Target, a LysR family transcriptional regulator from Pseudomonadota (possibly a single domain): MNLDPRQTEAFRFVIKTGSFEQAAAQLHLTPPAISQRVRALESALGSALVVRSRPCRATATGQHLLHTSSVRGCSNPT

Starting minibinder: SSFKDELLAILKKGDEKKAKALMRKLARELKKNGLSVKDIKLIGYAIYKEVKKEAKKDPKISKDNVEGAMMAYYEVAEAN

The two are predicted to dock like this:
Amino acid sequence: MNLDPRQTEAFRFVIKTGSFEQAAAQLHLTPPAISQRVRALESALGSALVVRSRPCRATATGQHLLHTSSVRGCSNPT
Amino acid sequence: SSFKDELLAILKKGDEKKAKALMRKLARELKKNGLSVKDIKLIGYAIYKEVKKEAKKDPKISKDNVEGAMMAYYEVAEAN
């Protein structure tokens, strides 16, 4: 099996930074380009990997946290 | 024809050895691409959740085989 290294790199940076915008800046790409790479990886695997919230989280984490009003990533006060 | 669809087809045939081999191959590819153990585990869990959902609906899919395939994946992910 051959996964596109650019797609896995986009995923790594989105999870590391918690932000598509920051991942894009670090990789010298636009936010839509990062989003397309992550979506392509998700399609290749057949599974959603990123919850698109602030901060972004992998879907394997925090579904319970997404339901609570105290999830700080989803409620950026500033 | 995603990876998940390929894995499900193998599991529906009851081919535990091939399911394990496919999962190990994914873990090795992710390691080769420089993903951390944590990120590899996150990806594995996302696939596991989807496969468990399908196993509840399809009696041809052995739950023991699903667990065995995931163990093989995590063993490779954690190996150093």
């Amino acid at each position: 099996m051959n996964l596109d290294p650019r797609q896995t790199e986009a995923f790594r940076f989105v999870i590391k930074t918690g932000s598509f915008e920051q991942a894009a800046a670090q990789l010298h790409l636009t936010p839509p380009a990062i989003s397309q790479r992550v979506r392509a990886l998700e399609s290749a695997l057949g599974s959603a990997l990123v919850v698109r919230s602030r901060p972004c989280r992998a879907t394997a984490t925090g579904q319970h946290l997404l339901h609570t009003s105290s999830v700080r990533g989803c409620s950026n006060p500033t | 024809s995603s990876f998940k669809d390929e894995l499900l087809a193998i599991l529906k045939k009851g081919d535990e050895k091939k399911a394990k081999a496919l999962m190990r191959k994914l873990a090795r590819e992710l390691k080769k691409n420089g993903l951390s153990v944590k990120d590899i585990k996150l990806i594995g869990y996302a696939i596991y959740k989807e496969v468990k959902k399908e196993a509840k609906k399809d009696p041809k899919i052995s739950k023991d085989n699903v667990e065995g395939a995931m163990m093989a994946y995590y063993e490779v992910a954690e190996a150093n």

All structures and effects on binding were predicted computationally, and none was measured by experiment.

## Variant 1

Following substitution of L to K at position 42, the predicted complex was much less stable than that of the starting design. L42, in binder helix 3, had only grazed target A58, and with lysine no reliable binding mode was found. So slight a contact did not explain the loss, although a charge may be poorly tolerated at this hydrophobic position.

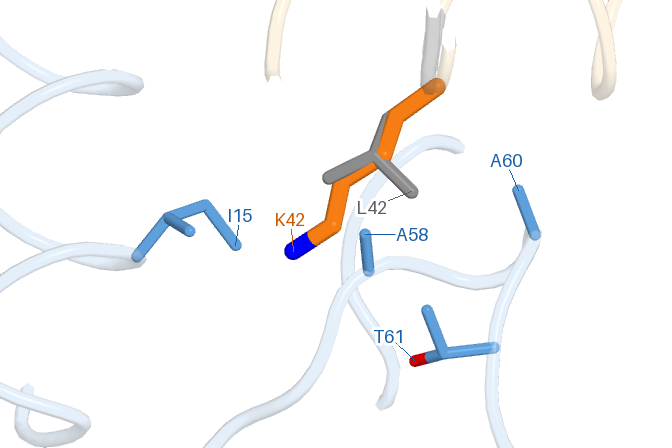
L to K at position 42, overlaid on the earlier pose near target I15, A58, A60 and T61, with the old side chain gray, the new one orange and target residues blue. Dashes in these pictures mark polar contacts in a single prediction; the text follows the consensus of the predictions, so the two can differ.

## Variant 2

The binder carrying E to K at position 29 fell far short of the starting design in predicted binding. E29, in helix 2, had rested against target N2 and L3 and hydrogen-bonded to the L3 backbone. The variant could not be placed with confidence, possibly because lysine reverses the charge and cannot accept a hydrogen bond.

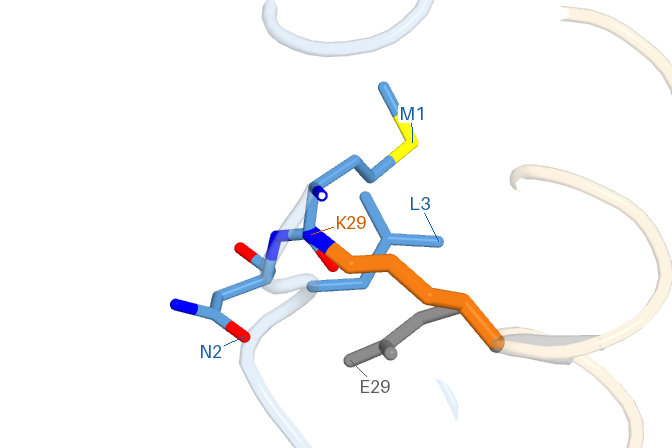
E to K at position 29, overlaid on the earlier pose beside target M1, N2 and L3.

## Variant 3

The binder bearing L to P at position 26 was predicted to engage the target far less tightly than the starting design. L26 had lain against target M1, whereas the proline variant gave no dependable complex. Proline lacks a backbone amide hydrogen and probably disturbed helix 2, which carried several of the binder's contacts.

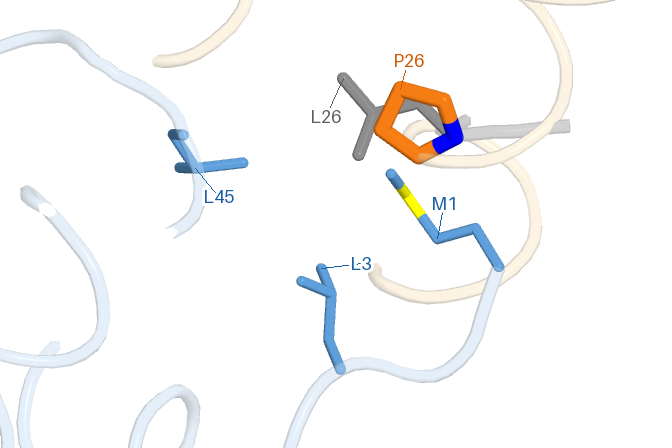
L to P at position 26, overlaid on the earlier pose near target M1, L3 and L45.

## Variant 4

Substitution of L to F at position 30 made the binder bind worse in the prediction. Leucine at this helix 2 position had contacted target L3, and phenylalanine also reached target T8 and L45. The pose shifted, however. Although binder L26 and N33 gained contacts, N33 lost its hydrogen bond to the target L3 backbone, and binder E29 and D39 parted from target N2 and F11, respectively. The ring was probably too bulky to fit without displacing its neighbors.

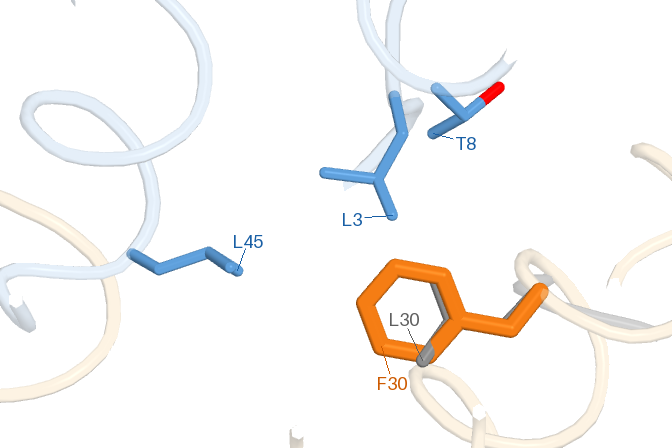
L to F at position 30, with target L3, T8 and L45.

## Variant 5

After substitution of E to V at position 29, the modelled binder held the target far more loosely than the starting design did. No credible pose emerged. Valine is short, nonpolar and a poor helix former, and its side chain could not have replaced the glutamate's hydrogen bond to the target L3 backbone.

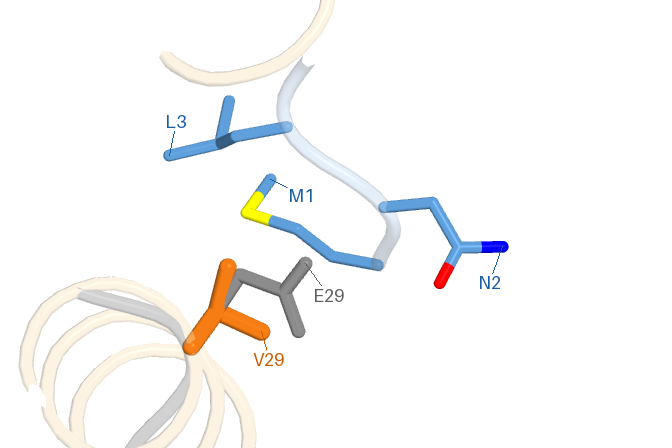
E to V at position 29, overlaid on the earlier pose beside target M1, N2 and L3.

## Variant 6

The predicted effect of K to E at position 25 on binding was favorable. Both side chains reached from helix 2 to target M1, but glutamate added a hydrogen bond to its backbone. Elsewhere, binder K38 came close to the like-charged target R72. Removing a positive charge from beside the target's amino terminus may have mattered more than the new bond. This variant became the best design so far.

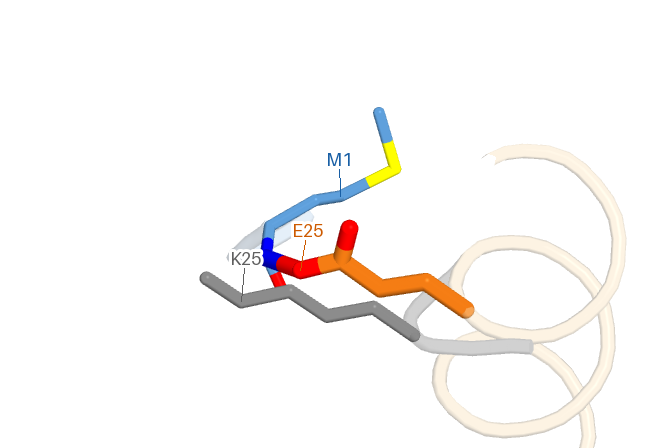
K to E at position 25, with target M1.

## Variant 7

Following substitution of L to M at position 26, the computed complex was much less stable than that of the best design so far. Methionine kept the contact with target M1 and extended to target L3 and L45, while binder K38 moved away from target R72. These apparently helpful changes did not account for the result.

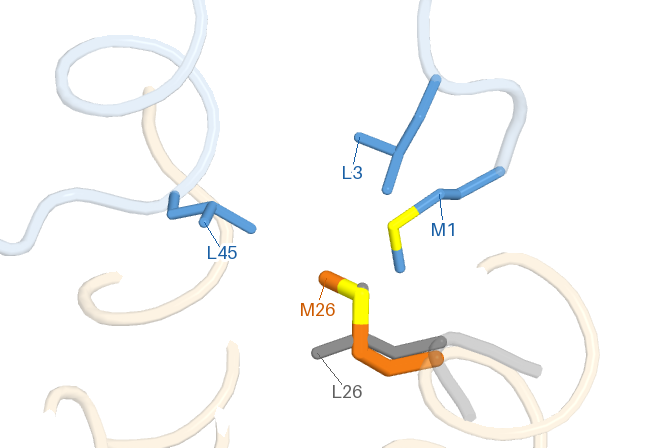
L to M at position 26, with target M1, L3 and L45.

## Variant 8

The binder carrying L to M at position 30 greatly underperformed the best design so far in predicted binding. Methionine retained the contact with target L3 and added target L45, and binder L26 also met target L3. As with phenylalanine, more contacts brought no benefit, suggesting that the site suited the compact, branched shape of leucine.

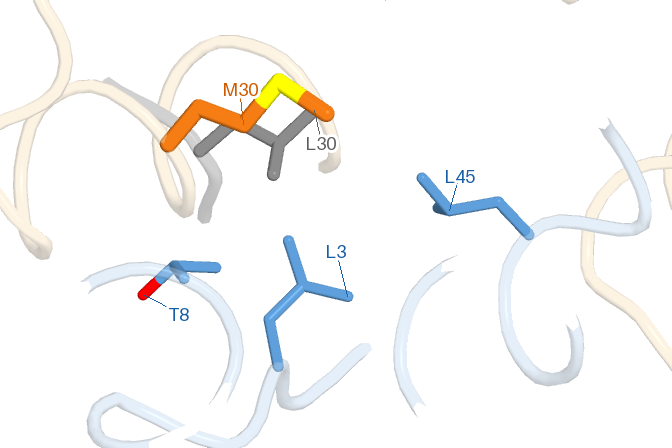
L to M at position 30, with target L3, T8 and L45.

## Variant 9

The binder bearing E to L at position 29 was predicted to engage the target much less tightly than the best design so far. Glutamate had by then spanned target M1, N2 and L3, but leucine touched only M1. The hydrogen bonds to the target L3 backbone from both position 29 and binder N33 disappeared. A nonpolar side chain seemed unable to secure this stretch of target backbone.

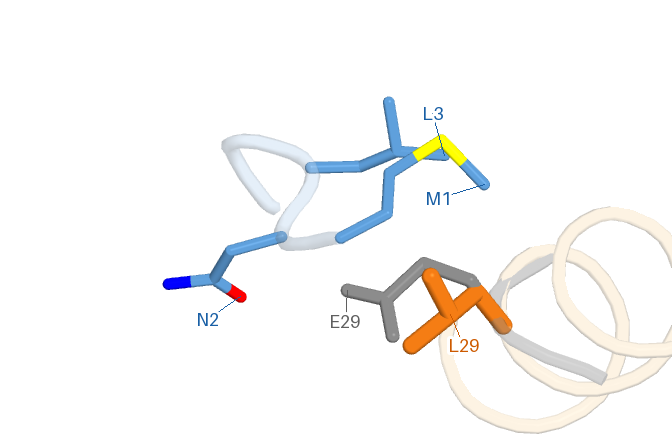
E to L at position 29, with target M1, N2 and L3.

## Variant 10

Substitution of D to E at position 39 improved predicted binding. Aspartate, in helix 3, had contacted target F11, whereas glutamate lay against target R12. Binder L42 also gained a contact with target I15, and binder K38 no longer sat close to target R72. The extra methylene probably let the acidic group reach a positively charged partner in place of an aromatic one. The substitution was carried forward together with E25.

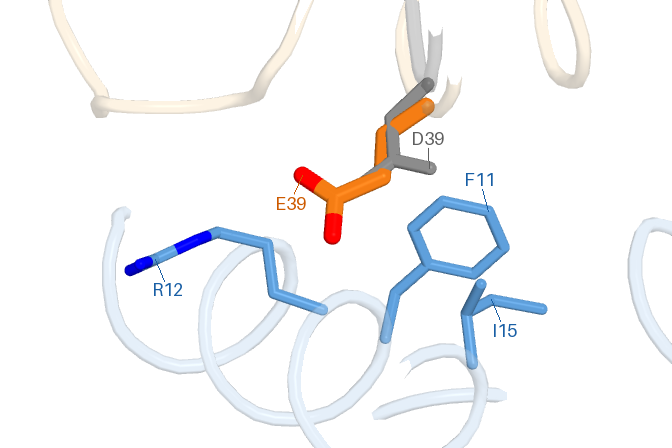
D to E at position 39, with target F11, R12 and I15.

## Variant 11

After substitution of G to Y at position 34, the modelled binder held the target about as tightly as the best design so far. In the loop between helices 2 and 3, glycine and tyrosine alike only brushed target R12, so the ring apparently found little surface to cover. New contacts of binder N33 with target T8 and binder E39 with target I15 brought no clear advantage, and glycine was retained.

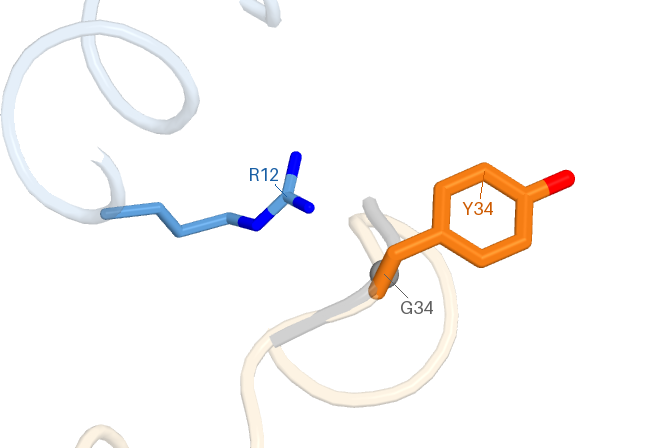
G to Y at position 34, with target R12.

## Variant 12

The predicted effect of L to M at position 30, now in the design containing E39, was detrimental. Methionine contacted only target L3, as leucine had, but binder L35 lost its contact with target F11. The penalty was smaller than in variant 8, yet again pointed to a better fit for leucine.

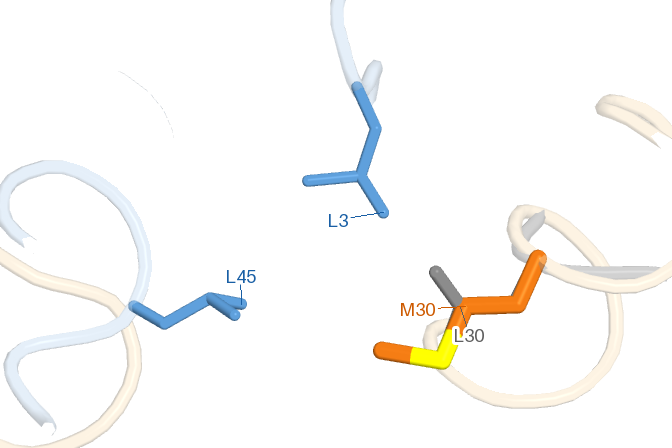
L to M at position 30, with target L3 and L45 and the old binder overlaid on the new pose.

## Variant 13

Following substitution of E to S at position 25, the predicted complex was about as stable as that of the best design so far. Serine lost the hydrogen bond to target M1 and scarcely reached that residue. The bond thus seemed dispensable, consistent with the earlier gain having come from removing lysine. E25 was kept.

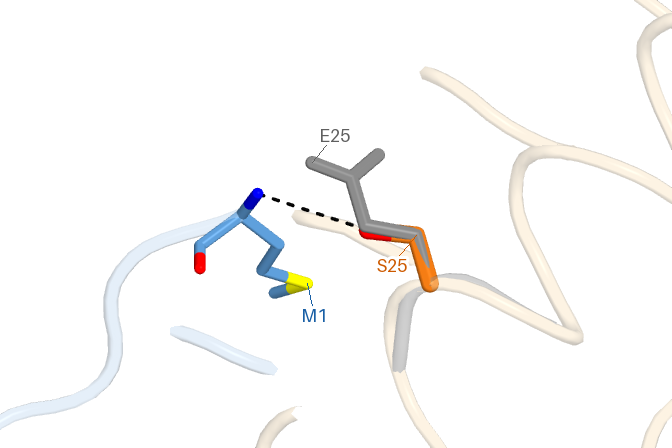
E to S at position 25, with target M1 and the old binder overlaid on the new pose.

## Variant 14

The binder carrying E to N at position 29 underperformed the best design so far in predicted binding. Asparagine hydrogen-bonded to target N2 and to the backbones of target M1 and L3, but of the three residues that glutamate had lain against, it stayed closely packed only with N2. Binder E50 gained a contact with target S47. Polarity apparently softened the loss seen with other replacements, without making up for the length and negative charge of glutamate.

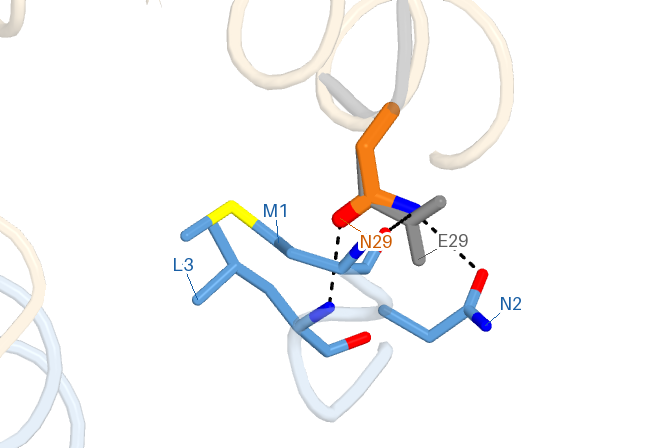
E to N at position 29, with target M1, N2 and L3 and the old binder overlaid on the new pose.

## Variant 15

The binder bearing I to L at position 47 was predicted to engage the target about as tightly as the best design so far. Isoleucine, in helix 3, had skimmed target S47, and leucine skimmed both S47 and target L45, which binder L26 now also contacted. Exchanging similar side chains at the margin of the interface probably changed little, and isoleucine was retained.

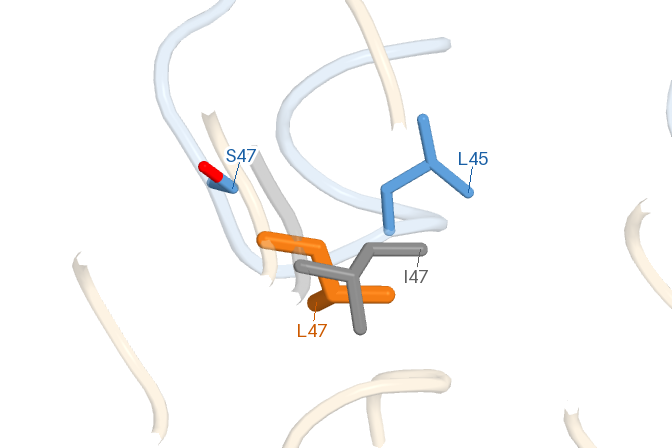
I to L at position 47, with target L45 and S47.

## Variant 16

Substitution of L to D at position 30 made predicted binding far worse, and no trustworthy complex was obtained. Aspartate would have placed a charge where leucine had covered the hydrophobic target L3, presumably at a high cost in lost hydration.

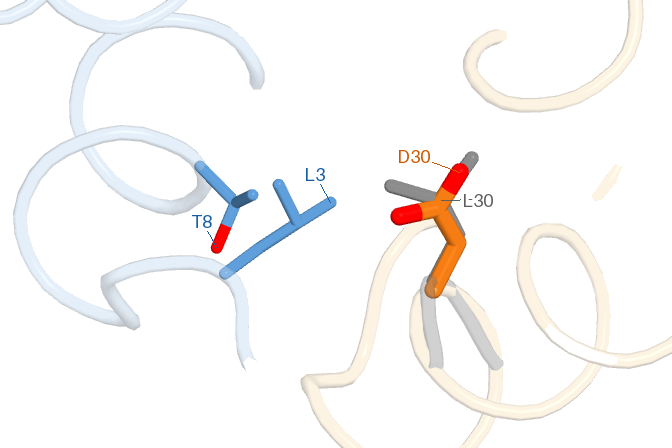
L to D at position 30, overlaid on the earlier pose near target L3 and T8.

## Variant 17

After substitution of E to D at position 50, the modelled binder held the target more tightly than the best design so far. Glutamate, in helix 3, had made only glancing contact with target G46 and S47, whereas aspartate formed a hydrogen bond to S47. The shorter side chain probably positioned the same acidic group better against this target loop. D50 was carried forward with E25 and E39.

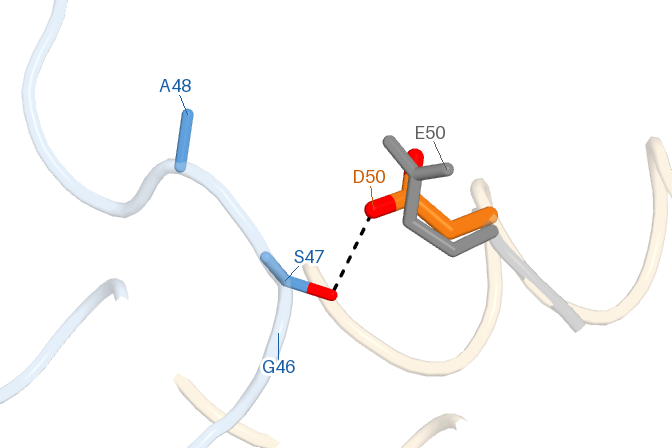
E to D at position 50, with target G46, S47 and A48.

## Variant 18

The predicted effect of K to E at position 4 on binding was unfavorable. This helix 1 position kept its backbone hydrogen bond with target L45 and its contact with target G46, but lost its hydrogen bond to the G46 backbone. Lysine can donate to a backbone carbonyl and glutamate cannot, which probably outweighed a new bond between the binder A46 backbone and target S47.

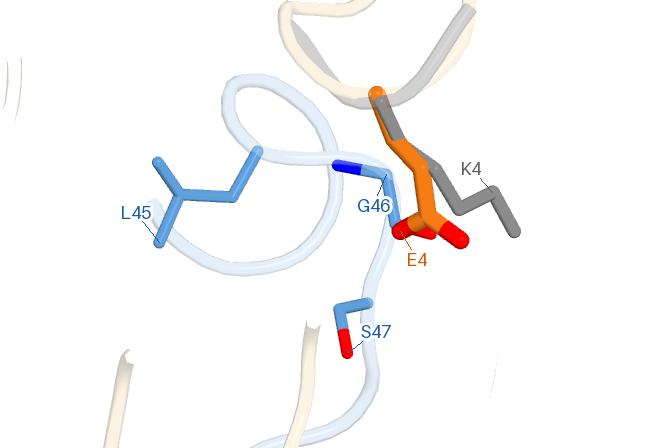
K to E at position 4, with target L45, G46 and S47 and the old binder overlaid on the new pose.

## Variant 19

Following substitution of F to L at position 3, the computed complex was about as stable as that of the best design so far. Like phenylalanine, leucine in helix 1 contacted target M1 and L45 and kept the backbone hydrogen bond with target A44. Binder Y45 also met target L65. An aromatic ring appeared unnecessary at position 3, although phenylalanine was retained.

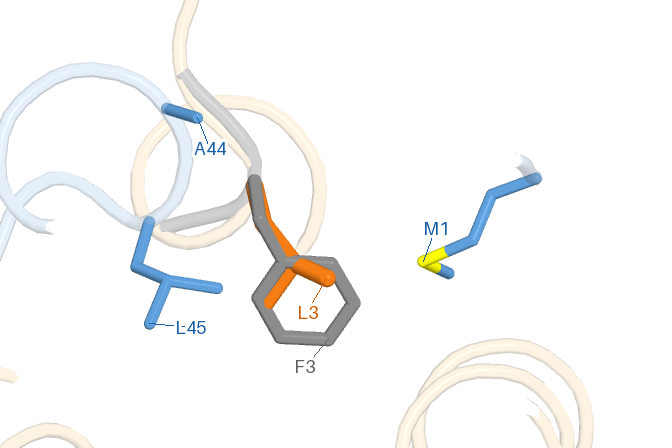
F to L at position 3, with target M1, A44 and L45 and the old binder overlaid on the new pose.

## Final design and target preferences

The best design overall was variant 17, combining K to E at position 25, D to E at position 39 and E to D at position 50. Its predicted binding was far better than that of the starting design, and its interface was modelled with confidence.

Final sequence: SSFKDELLAILKKGDEKKAKALMRELARELKKNGLSVKEIKLIGYAIYKDVKKEAKKDPKISKDNVEGAMMAYYEVAEAN

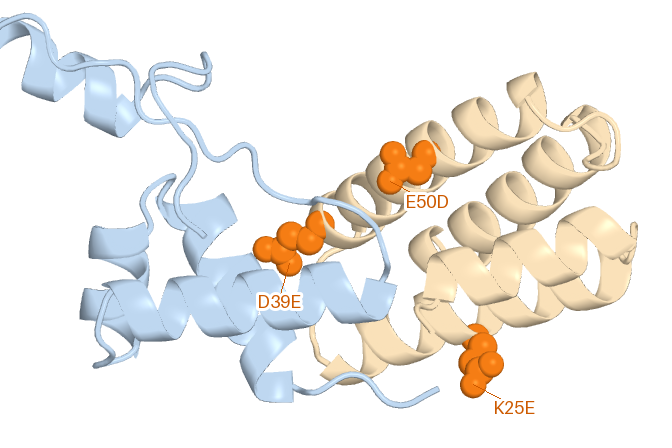
The final complex, with the target pale blue, the binder pale orange and the side chains that differ from the start as orange spheres.

Against target M1 to L3, the predictions favored leucine at binder positions 26 and 30, glutamate at 29, and glutamate or serine rather than lysine at 25. At the target helix spanning P5 to I15, they favored E39, which formed a salt bridge with target R12 in the final model, and L42 against target I15. Binder N33, which hydrogen-bonded to target L3 and T8, and the hydrophobic binder L35 and I43 around target F11 also carried the interface but were never varied. Along target A44 to S47, the predictions favored phenylalanine or leucine at binder position 3, the hydrogen-bond donor lysine at 4 and the short acceptor aspartate at 50. The peripheral binder positions 34 and 47 tolerated the substitutions tried.

The predictions disfavored charge at the hydrophobic positions 30 and 42, proline within helix 2, glutamate at 4 and every tested replacement of E29. They also disfavored methionine at 26 and methionine or phenylalanine at 30, even where those side chains touched more of the target.